Varying a helical minibinder against acyl carrier protein

The starting design is a 72-residue minibinder that rests two helices against a mostly helical, acidic face of a bacterial acyl carrier protein. All structures and binding effects described here are computed, with nothing measured.

Target sequence: MSDIFEKVKTVVATQLDVETSAIVPEARFIEDLGADSLDTVELIMALEEEFGCEIPEDQAEQIKTVSDVVELLTSNAVSA

Starting binder: SPARRAAEARVRRMGRRLVRRARRALGDPAELRFIEGLMEQAGERFQRKRPSREMERIVDETLAELRRILAQ

On the binder's first helix, Arg10, Arg13 and Arg17 form salt bridges with the target's Glu48 and Glu49 patch, Met14 lies against a largely nonpolar surface, and Arg21 rests on target Glu57. On the second helix, Leu38, Gln41, Ala42 and Arg45 gather around the target's own Leu38. Binder Arg45 also pairs with target Asp36 and Asp39, while Phe46 meets target Glu42. Each variant is compared with the incumbent, the best design up to that point.

What does M14H do on the first helix? Predicted binding is greatly reduced. Met14 fits against target Leu38, Val41, Glu42 and Met45, whereas the histidine variant has no reliable placement. A rigid, polar ring is probably a poor match for this greasy patch.

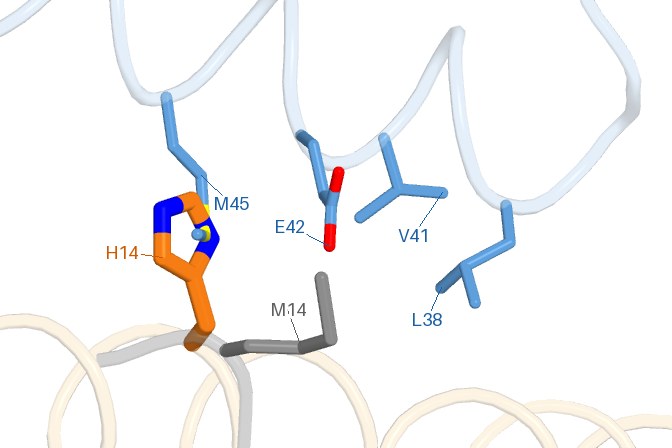
M14H is overlaid on the earlier design's pose near target Leu38, Val41, Glu42 and Met45, with the old side chain gray, the new one orange and target residues blue. Here and below, any dashes link polar atoms that lie close in one sampled model; some don't hold up in repeat predictions, and the text doesn't count them.

How does R10W fare, one turn earlier? It is computed to be unfavorable. Tryptophan cannot make the salt bridge that Arg10 forms with target Glu49, which may account for the cost. The variant's position is too uncertain to say what the ring touches.

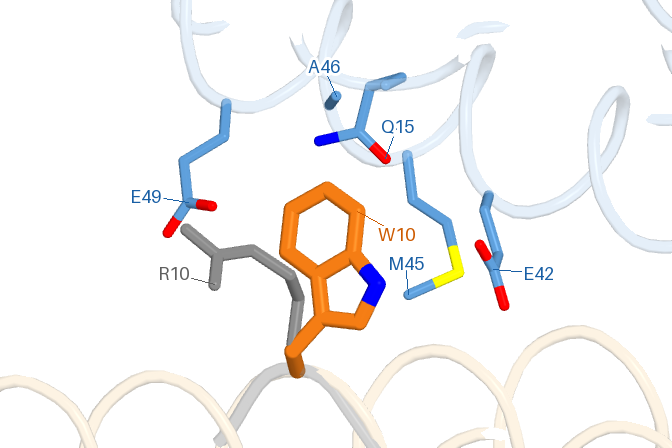
R10W is shown with target Glu42, Met45, Ala46 and Glu49.

What about R13W on the same helix? This substitution is expected to hurt badly. Arg13 pairs with target Glu48 and Glu49, lies against Met45 and hydrogen bonds to its backbone. The variant yields no trustworthy arrangement, and a bulky neutral ring seems unlikely to replace that combination of charge and reach.

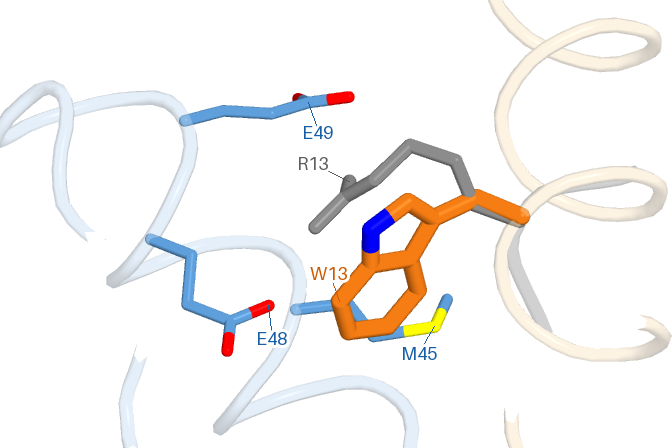
R13W is laid onto the earlier pose beside target Met45, Glu48 and Glu49.

What happens with F46D on the second helix? Predicted binding is essentially unchanged, and the start remains the incumbent. Phe46 leans on target Glu42, while the aspartate finds no lasting partner. Binder Glu31 also comes near the like-charged target Glu61. The phenyl contact apparently contributes little here.

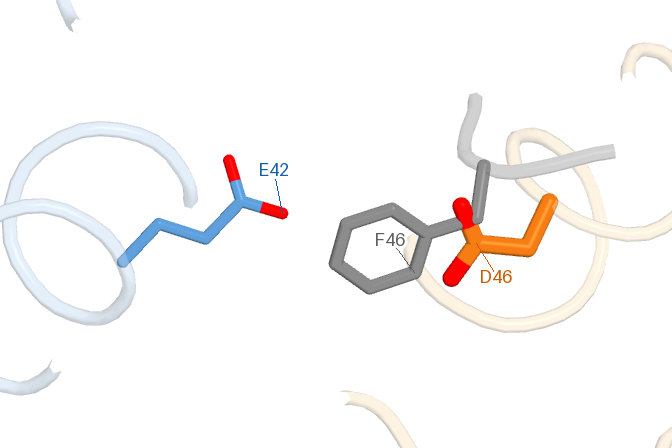
F46D appears next to target Glu42.

How do R17D/R45V, one on each helix, work together? They are computed to be highly unfavorable. Arg17 pairs with target Glu48 and hydrogen bonds to the Ile55 backbone, while Arg45 engages target Asp36, Asp39 and Leu38. The variant cannot be placed with confidence. Removing positive charges and adding a negative one probably suits this acidic surface poorly, though neither substitution is isolated.

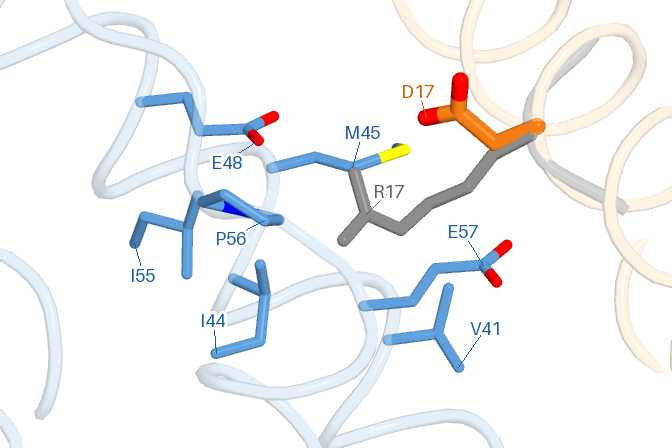
R17D is superimposed on the earlier pose near target Glu48, Ile55 and Glu57.

What follows from R21M, farther along the first helix? Predicted binding is improved, making this the new incumbent. Methionine rests against target Glu57 just as arginine does, and binder Arg17 and Arg24 now settle against that residue too. Arg21 has no salt bridge to lose, so a flexible neutral chain may do the same job while easing the crowding of positive charges.

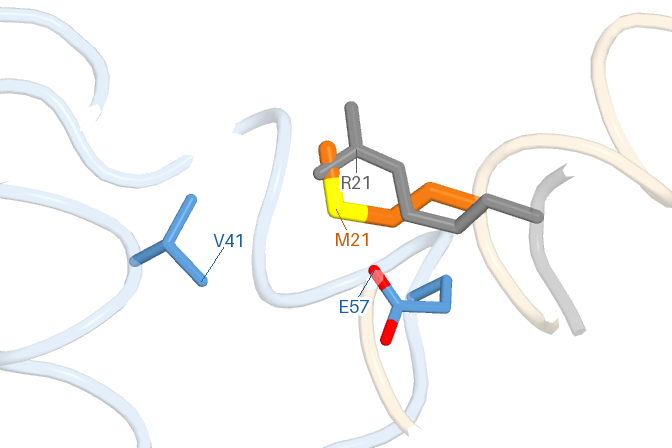
R21M is shown with target Val41 and Glu57.

How does M14L compare? It is computed to be favorable and is carried forward with R21M. Leucine keeps methionine's contacts with target Leu38, Val41 and Met45 but lets go of Glu42, and binder Arg17 no longer rests on target Glu57. The contacts alone do not explain the gain. Leucine may cover the patch with less flexibility to give up.

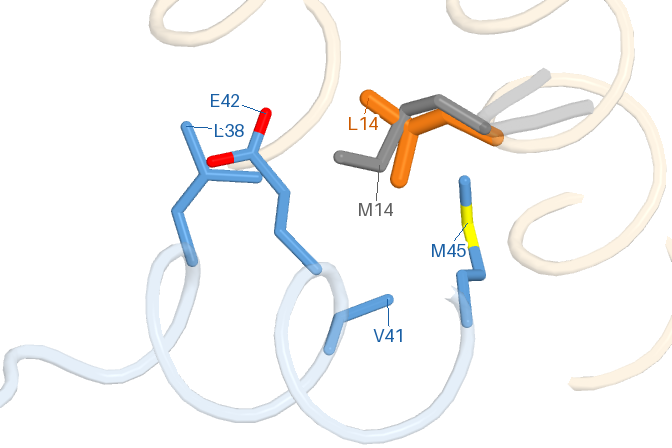
M14L sits among target Leu38, Val41, Glu42 and Met45.

What is the effect of D28N/Q41R? The pair is expected to hurt. Binder position 28 lies in a loop and has no persistent target contact in either form. In the incumbent, Gln41 hydrogen bonds to target Asp36 and lies against target Leu38. Arginine trades these for a salt bridge with Asp36, suggesting that added charge need not make up for lost fit, although the loop substitution could also matter.

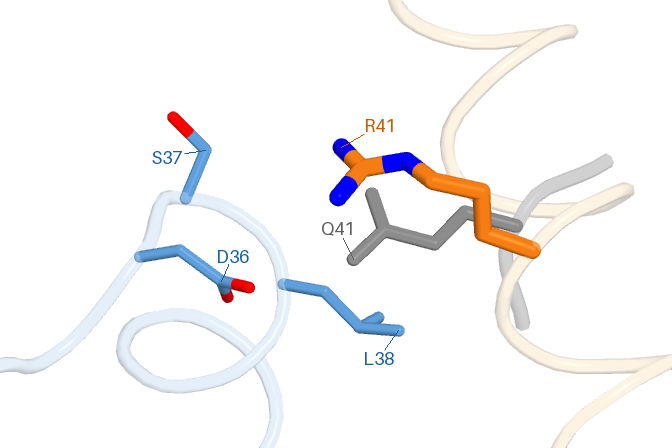
Q41R is shown beside target Asp36, Ser37 and Leu38.

And R20K/Q41N? Predicted binding falls sharply. At binder position 20, on the first helix, the salt bridge switches from target Glu57 to Glu54. Asn41 still touches target Leu38 but lacks the hydrogen bond to Asp36, perhaps because it is a carbon shorter than glutamine. Binder Arg45 also loses a salt bridge with target Glu42. Any of these changes could contribute.

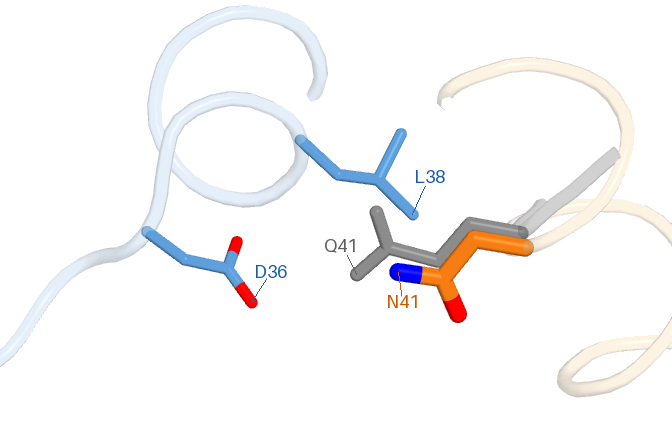
Q41N appears with target Asp36 and Leu38.

What comes of L18A/L38W, which shrinks one side chain and enlarges another? The result is computed to be strongly unfavorable. Binder Leu18, on the first helix, only grazes target Val41, while binder Leu38 sits against target Ser37 and Leu38. No dependable pose emerges for the variant. Tryptophan might crowd the interface, or alanine might weaken the support between the binder's helices.

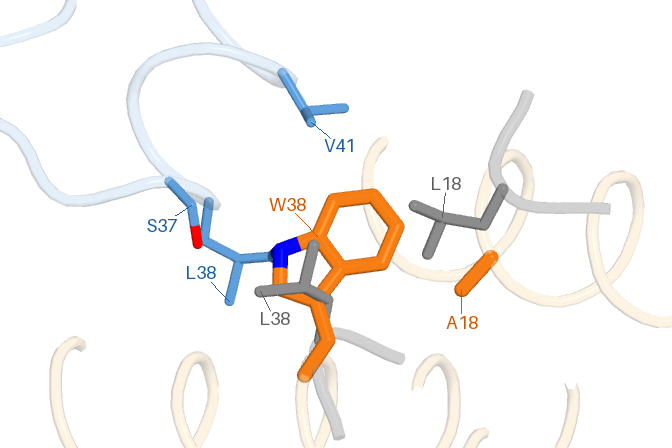
L38W and L18A are shown with target Ser37, Leu38 and Val41.

How does L14V perform? Predicted binding is reduced. Leucine spans target Leu38, Val41 and Met45, but valine reaches only Met45. The shorter side chain probably leaves part of the patch uncovered, and its branch close to the backbone is generally less comfortable in a helix.

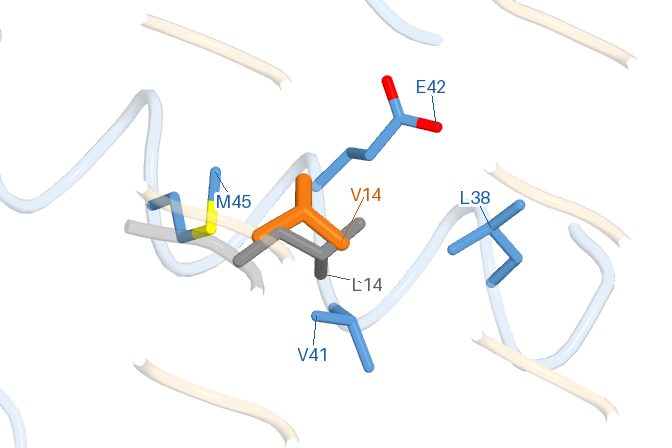
L14V faces target Leu38, Val41, Glu42 and Met45.

What does A42G change? It is expected to hurt a great deal. Ala42 tucks against target Leu38, which glycine hardly reaches, and binder Gln41 loses its hydrogen bond to target Asp36. Glycine also tends to loosen helices, so this one methyl group may support both the contact and the local shape.

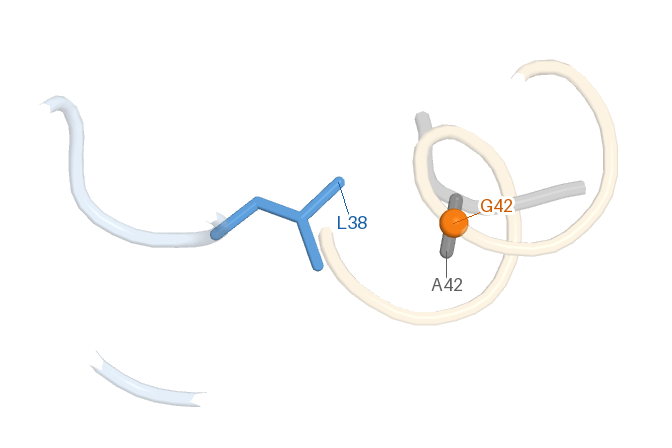
A42G is shown opposite target Leu38.

Where does M21A/Q41I land? Its predicted binding is far below the incumbent's. Met21 only brushes target Glu57 in the incumbent, while Gln41 engages target Asp36 and Leu38. Isoleucine's side chain cannot hydrogen bond to Asp36, a plausible cost, but with paired substitutions and no reliable placement the cause stays open.

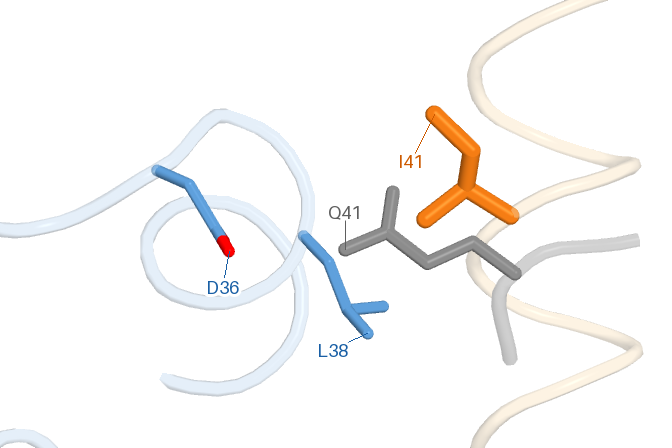
Q41I is drawn with target Asp36 and Leu38.

What does R13E do? It is computed to be unfavorable. Glutamate keeps the contact with target Met45, but the salt bridge to target Glu48 becomes a close approach of negative charges. Binder Arg17 picks up a contact with target Val41, apparently too little to offset the repulsion.

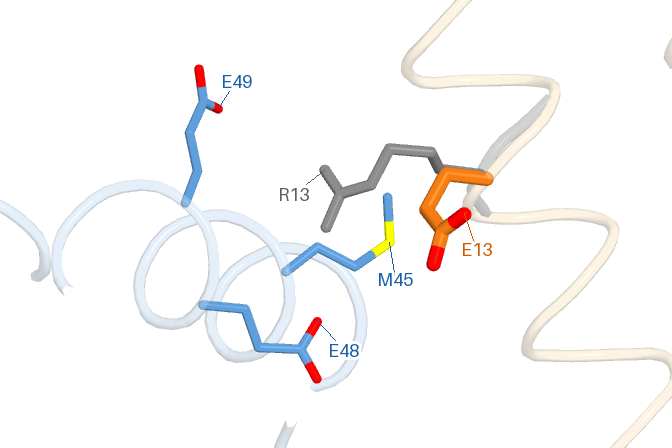
R13E is shown near target Met45, Glu48 and Glu49.

How does R10W/F46H turn out? Predicted binding is greatly improved, and both substitutions join the incumbent. Before the change, Arg10 only skims target Met45 and Phe46 scarcely meets target Glu42. Trp10 now lies across target Glu42, Met45 and Ala46, and both it and His46 hydrogen bond to Glu42. Binder Leu14 gains contact with that glutamate as well.

Both new rings carry an NH group, which suits an acidic partner. Yet R10W alone is computed to be unfavorable in the starting design, where Arg10 has a salt bridge to lose. The difference could come from His46, from the Leu14 and Met21 background, or from both, so the credit belongs to the pair in this setting.

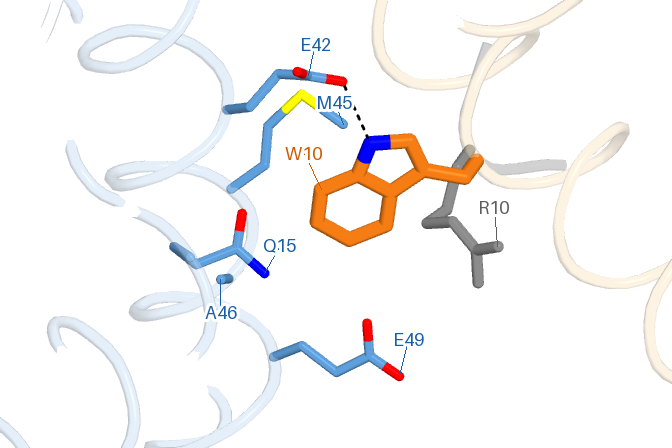
R10W is pictured among target Glu42, Met45, Ala46 and Glu49.

What about M21F? This variant is expected to hurt binding. Phenylalanine keeps methionine's contact with target Glu57, and binder Arg17 gains one with target Met45, but binder Arg24 loses its salt bridge to target Glu61. The stiffer, bulkier ring may disturb its neighbors.

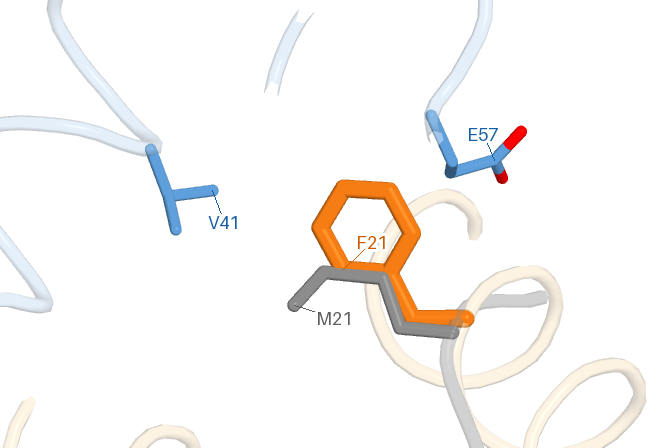
M21F is shown with target Val41 and Glu57.

How does L14F fare? Predicted binding is much reduced. Phenylalanine still touches target Leu38 and Met45, and exchanges Glu42 for Val41. Elsewhere, binder Trp10 loses its hydrogen bond to target Glu42 and its contact with Ala46, and binder Gln41 loses its hydrogen bond to target Asp36. The ring seems too large to fit without shifting both helices' contacts.

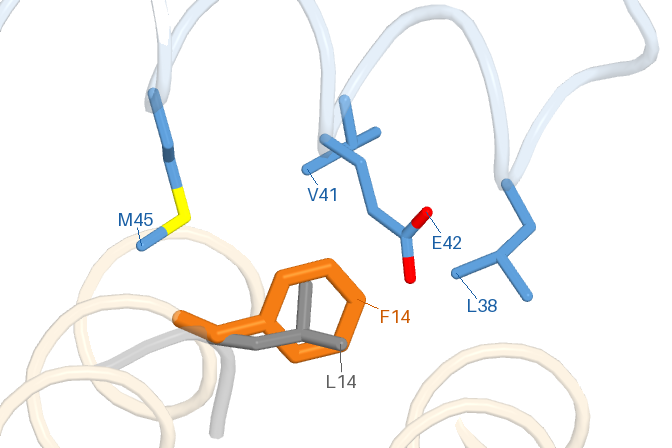
L14F is drawn among target Leu38, Val41, Glu42 and Met45.

The best design of the series is R10W/M14L/R21M/F46H, with a confidently modelled interface and predicted binding far better than the start's.

Its sequence: SPARRAAEAWVRRLGRRLVRMARRALGDPAELRFIEGLMEQAGERHQRKRPSREMERIVDETLAELRRILAQ

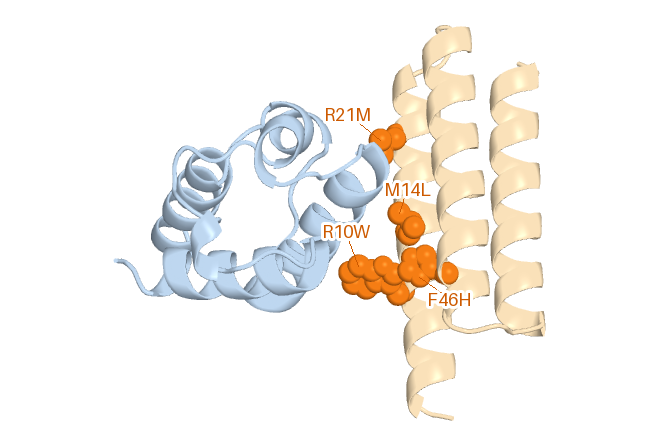
The whole final complex shows the target in pale blue and the binder in pale orange, with side chains that differ from the start as orange spheres.

For this target, the predictions favor a closely fitted nonpolar center bordered by hydrogen bonds and positive charges. Binder position 14 does best with leucine against target Leu38 and Met45, ahead of methionine and the smaller, aromatic or polar alternatives tried. On the second helix, Phe34 and Leu38 cover target Ser37, and Ala42 supplies a methyl group against target Leu38. Gln41 combines contact with that leucine and a hydrogen bond to target Asp36. Every variant replacing it has reduced predicted binding, though each also carries another substitution.

Around that center, the predictions favor Trp10 and His46 together as hydrogen bond partners for target Glu42, and a flexible, neutral Met21 against target Glu57. Arginines fit where they pair with the target's acids: Arg13 with Glu48 and Glu49, Arg17 with Glu48 and Glu57, Arg24 with Glu61, and Arg45 with Asp36 and Asp39. The computed results argue against acidic side chains facing target Glu48, tryptophan at binder position 13, glycine at 42, and phenylalanine at 14 or 21, where the ring keeps local contact but neighboring polar interactions are lost.